# A nanobody against a Burkholderia I78 family protein

The target was a peptidase inhibitor I78 family protein from Burkholderia ubonensis. Its binding site combined a helical stretch, a patch of strands and the neighbouring loops.

Target sequence: MLKFLTPLILAAASTLAHAQPTEAAALPTLDQCTSFSQTLLNAPYGDDIAAKAKEHKLTVRVVSRDKQRFPVTMDYRTDRVNLHIKDGRVDKALCG

Starting nanobody (VHH): QVQLVESGGGLVQPGGSLRLSCAASGFTIDLYFMIWVRQAPGKGPEWIAYIWDDIPGPRDDSTKGRFTISRDNAKNTLYLQMTSLKPEDTALYYCARGGSLNNRYEYRGPGTQVTVSS

The two are predicted to dock like this:
Amino acid sequence: MLKFLTPLILAAASTLAHAQPTEAAALPTLDQCTSFSQTLLNAPYGDDIAAKAKEHKLTVRVVSRDKQRFPVTMDYRTDRVNLHIKDGRVDKALCG
Amino acid sequence: QVQLVESGGGLVQPGGSLRLSCAASGFTIDLYFMIWVRQAPGKGPEWIAYIWDDIPGPRDDSTKGRFTISRDNAKNTLYLQMTSLKPEDTALYYCARGGSLNNRYEYRGPGTQVTVSS
């Protein structure tokens, strides 16, 4: 019966600071943006929504208000929440 | 888990019509950028239509006016209505959930074959 000889690699947790990737500027994933966006449904639209989004490294824009759709850029971003406002509240939110 | 399943392909004669369906599960399609892509033998993938936030935006001018993307949010299903089909439309058609506009997509279905031949 042949036995495995695993060489003992001294993984001295050498120690090397496995520096975690810096926390600088990791952008949210599309799924993270989408999950956050759904927490905004039915909230009154106001300045606190932009502040909450900024805490998650997201921006917001209003794309419609009471059935009036505004001209917006045609780019697609995974870190931007698009808001449809109805009666002063967030009626729909999606990322892009 | 995200899953996309296409149906509605088949053999049609030139000038015919087909409606392709893409049933999605594991996510809500109206919250995402959704794409119809086709791949013909010997060619690379070609974006033919996309929809985001109820705004369709066909990508390939050669299919403009003949192919219409739509969705039914209650059924979580994406559609491609194809009319005036030509032999050049013969390809594997699949739907995808997009991650960007640069031909990258996170998820795709296995596809449904469309063959246009007399």

Every structure and binding effect described here was computed, not measured. Residues are numbered sequentially along each chain, without an antibody numbering scheme.

In the starting model, the nanobody's Leu31 and Tyr32 (CDR1) and Arg97 (CDR3) met the helical stretch, while its Phe33 lay against target Tyr76. In CDR2, Trp52 and Asp53 faced the strands and Ile55 rested on target Arg69. Each variant was made from the best design so far, called the baseline, and compared with it.

## The Tyr76 loop and its surroundings

Valine in place of Gly99 with glycine in place of Ser100 was classed as affinity-enhancing in the prediction, and both mutations entered the baseline. These CDR3 positions only skimmed the target. Val99 kept the light contacts with target Tyr76 and Thr78 and added one with Leu30, while position 100 grazed Tyr76 as before. So small a difference did not explain the gain or assign it to either mutation.

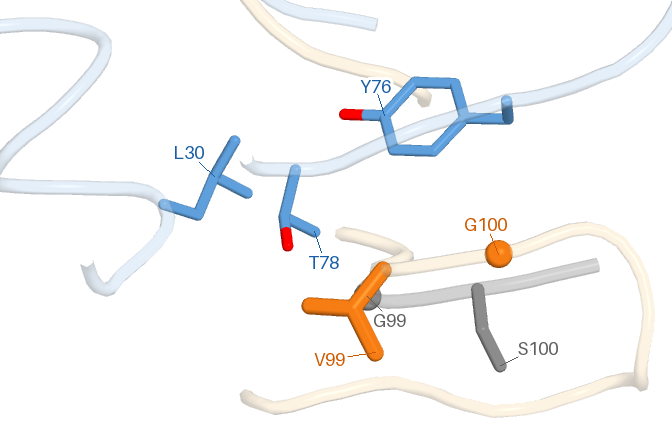
Valine in place of Gly99 and glycine in place of Ser100, with old side chains gray, new ones orange, and target Leu30, Tyr76 and Thr78 blue. These views use one predicted model apiece and draw its polar contacts as dashes; the text counts only contacts that most of the models share.

Versus the baseline, isoleucine in place of Phe33 with tyrosine in place of Arg97 was predicted to bind far worse. Phe33 had leaned on target Tyr76, and Arg97 had formed a salt bridge with target Asp31. The variant could not be placed reliably. Tyrosine cannot supply arginine's positive charge, which was a plausible cause, though the isoleucine may have contributed.

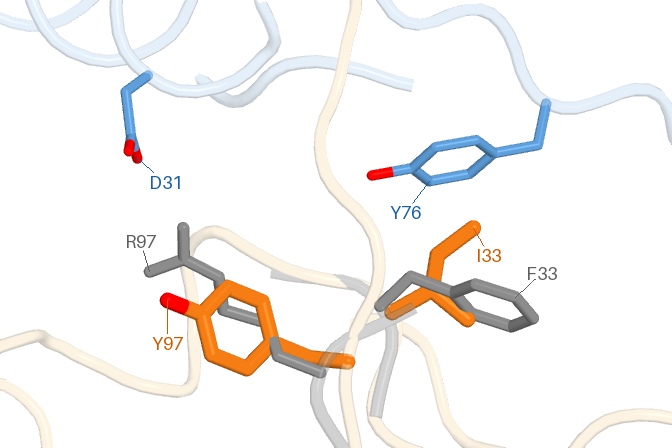
Isoleucine in place of Phe33 and tyrosine in place of Arg97, overlaid on the earlier pose beside target Asp31 and Tyr76.

## The strand patch and the helical stretch

With tyrosine in place of Trp52 and proline in place of Leu101, predicted affinity improved, and the pair was carried forward. Trp52 had lain against target Tyr76, Asn82, Leu94 and Gly96, hydrogen-bonding to the Cys95 backbone. Tyr52 kept that bond, rested against Tyr76, Leu94 and Cys95, and gained a hydrogen bond to Asn82. Binder position 101 merely traded a glancing contact with target Met74 for one with Tyr76. The new hydrogen bond was an attractive explanation, but the proline's effect on CDR3 was never separated from it.

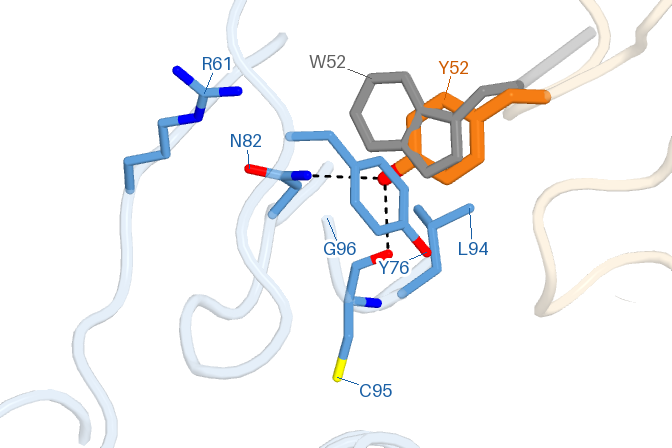
Tyrosine in place of Trp52, among target Tyr76, Asn82, Leu94, Cys95 and Gly96.

Methionine in place of Tyr52 came out as strongly affinity-reducing in the calculation. No dependable binding arrangement emerged. Methionine is hydrophobic but has neither a flat ring nor a hydroxyl, so it probably could not replace the tyrosine's packing or its hydrogen bonds to target Asn82 and Cys95.

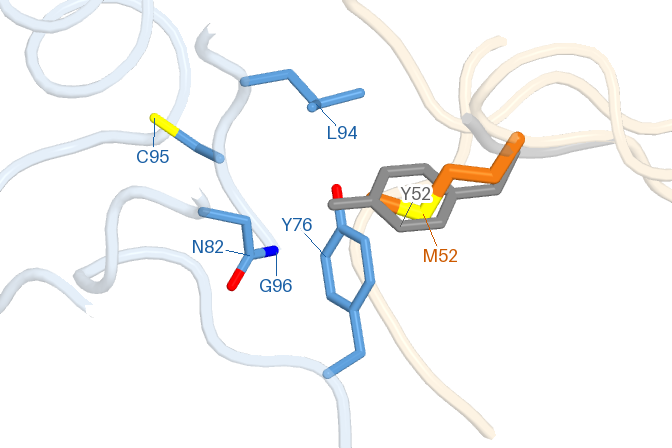
Methionine in place of Tyr52, superimposed on the earlier pose with target Tyr76, Asn82, Leu94 and Cys95.

Compared with the baseline, alanine in place of Tyr32 with aspartate in place of Gly98 was expected to bind much more weakly. Tyr32 had covered target Leu30 and Thr34 and hydrogen-bonded to target Asp31, while Gly98 had brushed Leu30 and Tyr76. The new complex was too uncertain to read. Removing the ring or introducing a carboxylate near hydrophobic side chains could each have been costly.

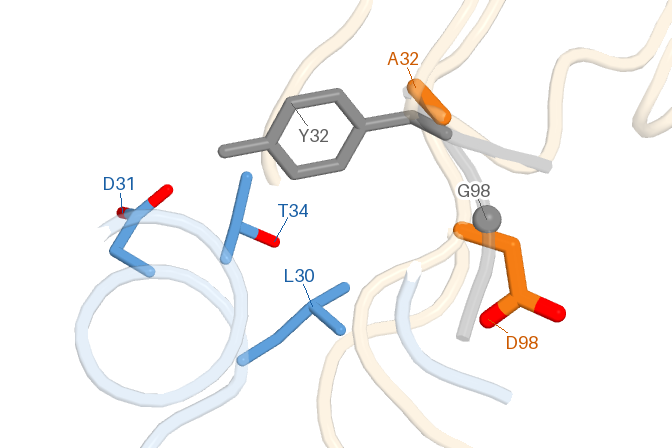
Alanine in place of Tyr32 and aspartate in place of Gly98, set on the earlier pose by target Leu30, Asp31 and Thr34.

For leucine in place of Tyr52, computed affinity fell far below the baseline. As with methionine, the nanobody found no convincing position. Leucine's side chain cannot hydrogen-bond to target Asn82 or Cys95, which strengthened the inference that hydrophobic bulk alone did not satisfy this patch.

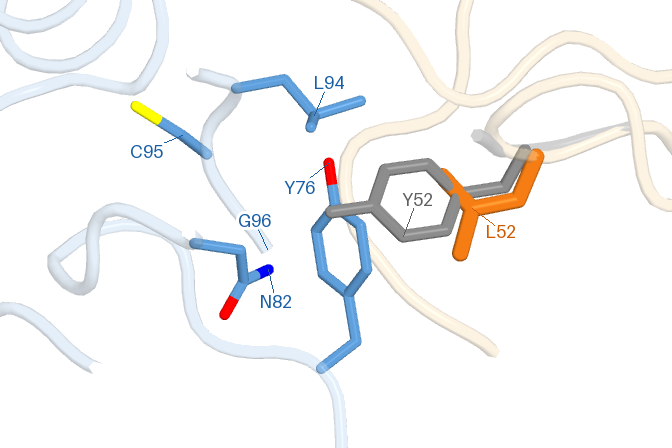
Leucine in place of Tyr52, laid onto the earlier pose with target Tyr76, Asn82, Leu94 and Cys95.

Isoleucine in place of Leu31 with glutamate in place of Asp54 was predicted to be strongly affinity-reducing. Binder Leu31 had sat against target Thr34 and Gln38, and Asp54 in the baseline formed a salt bridge with target Lys92. Although both mutations were conservative, no trustworthy complex resulted. Branching nearer the backbone or lengthening the acid may have spoiled the fit, but the contacts could not settle this.

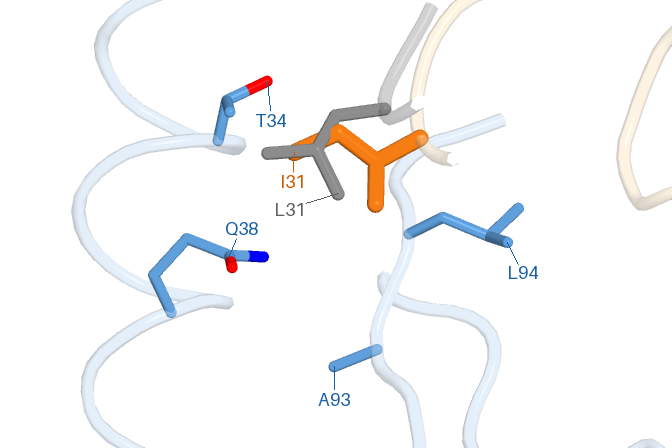
Isoleucine in place of Leu31, with target Thr34, Gln38, Ala93 and Leu94.

Against the baseline, arginine in place of Asp54 with valine in place of Glu106 was modelled as binding far worse. The variant's placement was unreliable. Arginine put a positive charge where Asp54 had paired with target Lys92, so repulsion was a reasonable suspicion. Glu106 had only grazed target Leu30, though its replacement could also have mattered.

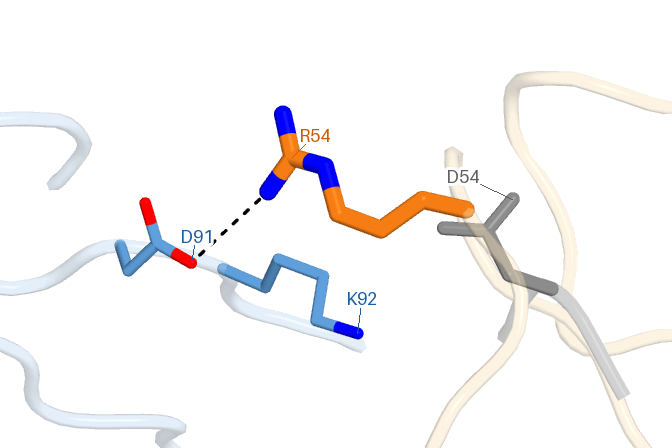
Arginine in place of Asp54, with target Asp91 and Lys92.

With isoleucine in place of Tyr32 and proline in place of Gly98, expected affinity was greatly diminished. Again there was no credible complex to inspect. Isoleucine lacks a hydroxyl to offer target Asp31, and proline restricts a backbone that glycine had left free near target Leu30 and Tyr76. Because the two binder positions had again changed together, their contributions stayed entangled.

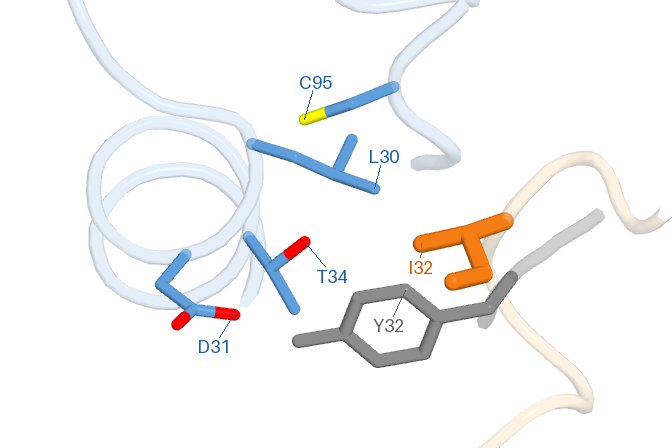
Isoleucine in place of Tyr32, with target Leu30, Asp31, Thr34 and Cys95.

## Side chains facing target Tyr76

Glutamate in place of Gly100 was classed, by prediction, as strongly affinity-reducing. The glycine had made only faint contact with target Tyr76, yet this mutation alone left the nanobody without a well-defined placement. That contact did not explain the loss. Perhaps the loop accommodated a long, charged side chain poorly.

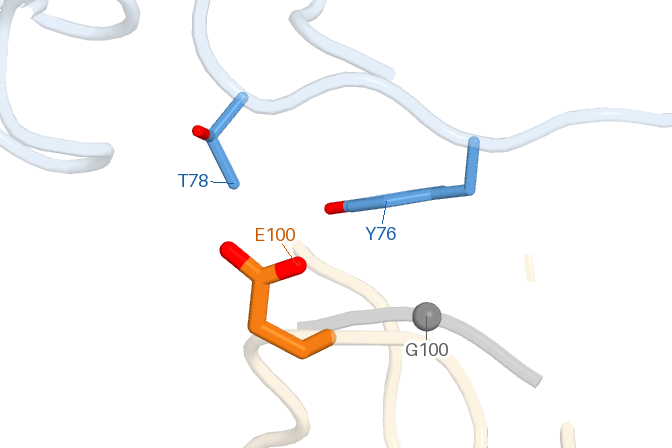
Glutamate in place of Gly100, overlaid on the earlier pose near target Tyr76 and Thr78.

Versus the baseline, leucine in place of Phe33 was predicted to bind better, and it was kept. Leucine lay against target Tyr76 as the phenylalanine had, and binder Tyr52 gained a contact with target Gly96. An aromatic ring was apparently unnecessary at position 33, and the smaller side chain may have let Tyr52 settle more closely.

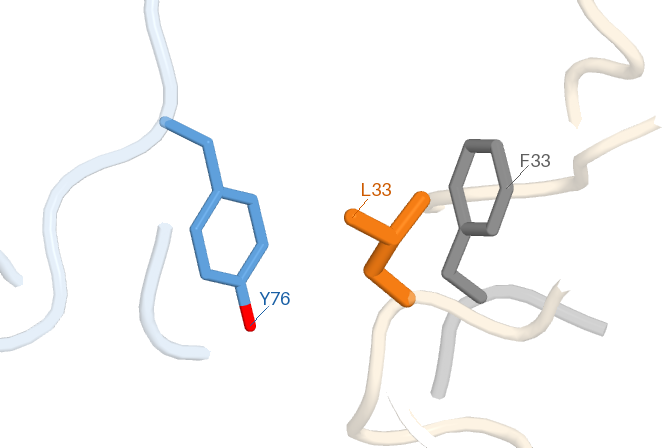
Leucine in place of Phe33, beside target Tyr76.

## The basic patch and the neighbouring aromatic contacts

For glutamine in place of Asp53 with lysine in place of Ile55, modelled affinity dropped far below the baseline. Gln53 preserved the hydrogen bond to target His84 and the contact with Leu94, but lost the salt bridges to Arg69 and Lys92. Lys55 brought a positive charge close to target Arg69, where isoleucine had rested. Binder Tyr52 also lost its packing against Cys95 and Gly96. Both mutations made CDR2 more positive opposite a basic surface, which probably explained their joint cost.

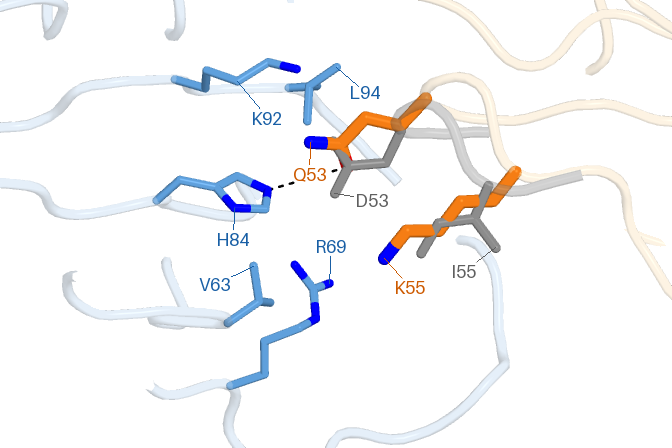
Glutamine in place of Asp53 and lysine in place of Ile55, with target Arg69, His84, Lys92 and Leu94.

Tyrosine in place of Leu33 with arginine in place of Gly100 was computed to be strongly affinity-reducing. Tyr33 still met target Tyr76, and Arg100 pressed against it more fully than glycine had, but binder Tyr52 lost its contact with Gly96. Crowding around Tyr76 was one possible reading, although these modest contact changes did not account for so large a loss.

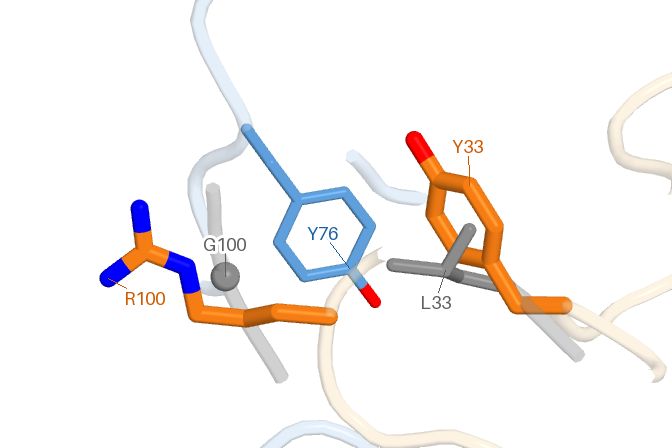
Tyrosine in place of Leu33 and arginine in place of Gly100, around target Tyr76.

## Across the strands and the helical stretch

Relative to the baseline, isoleucine in place of Tyr52 with asparagine in place of Val99 was predicted to bind far worse. Ile52 retained only the contact with target Tyr76, giving up Leu94, Cys95 and Gly96 along with the tyrosine's hydrogen bonds. Asn99 skimmed the same residues as valine, plus target Gln20. Elsewhere, binder Tyr32 lost its hydrogen bond to target Asp31, suggesting that the pair disturbed the wider interface.

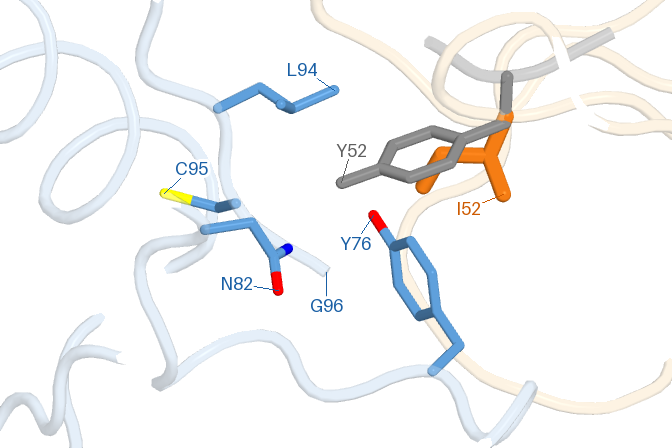
Isoleucine in place of Tyr52, with target Tyr76, Asn82, Leu94, Cys95 and Gly96.

With glutamine in place of Leu31 and methionine in place of Tyr52, predicted affinity was sharply diminished. No reliable complex formed in the model. Methionine had already been damaging alone, so little could be learned about replacing the leucine that had rested on target Thr34 and Gln38.

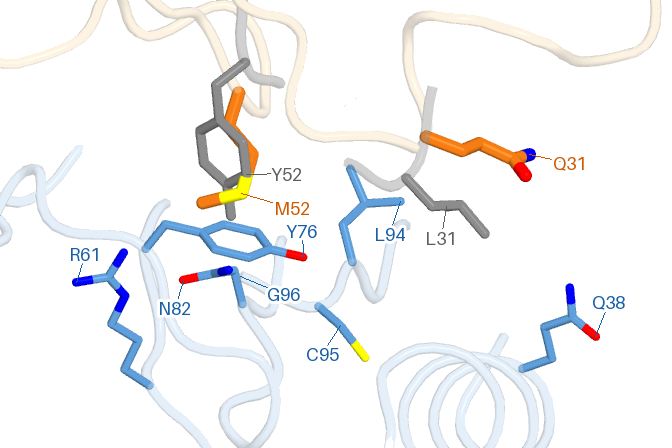
Methionine in place of Tyr52 and glutamine in place of Leu31, with target Gln38, Tyr76, Asn82, Leu94 and Cys95.

Aspartate in place of Leu31 with isoleucine in place of Tyr52 was classed as strongly affinity-reducing in the prediction. Its binding geometry was unresolved. A short acid replaced the hydrophobic contact with target Thr34 and Gln38, while isoleucine could not reproduce the hydrogen bonds to Asn82 and Cys95. Either loss might have been responsible.

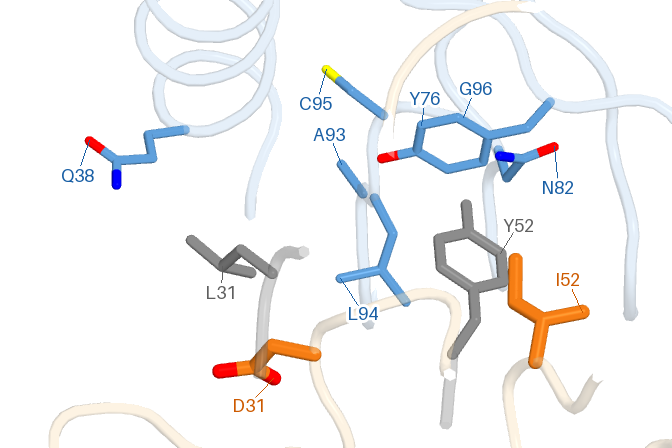
Isoleucine in place of Tyr52 and aspartate in place of Leu31, with target Gln38, Tyr76, Asn82, Leu94 and Cys95.

## The whole interface

The best design carried Leu33, Tyr52, Val99, Gly100 and Pro101. It was predicted to bind far better than the starting nanobody, and its interface was modelled with confidence.

Final sequence: QVQLVESGGGLVQPGGSLRLSCAASGFTIDLYLMIWVRQAPGKGPEWIAYIYDDIPGPRDDSTKGRFTISRDNAKNTLYLQMTSLKPEDTALYYCARGVGPNNRYEYRGPGTQVTVSS

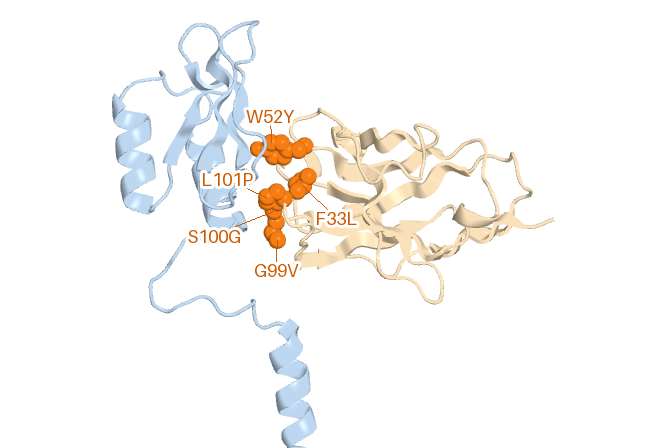
The final complex, with the target pale blue, the nanobody pale orange, and side chains that differ from the start as orange spheres.

The predictions favored tyrosine at binder position 52, where it lay against target Tyr76, Leu94, Cys95 and Gly96 and hydrogen-bonded to Asn82 and the Cys95 backbone. They preferred leucine to phenylalanine at position 33, against Tyr76. Opposite target Arg69 and Lys92, they favored an acidic CDR2, with Asp53 and Asp54 beside an uncharged Ile55. The helical stretch was best served by hydrophobic Leu31, with Tyr32 and positively charged Arg97 both engaging target Asp31. Support for these last two groups came only from paired mutations.

The clearest things to avoid, on the same predictions, were non-aromatic hydrophobic residues at position 52 and glutamate at 100. Paired mutations also argued against added positive charge facing the basic patch, against extra bulk around target Tyr76, and against giving up the binder's glycines at 98 and 100.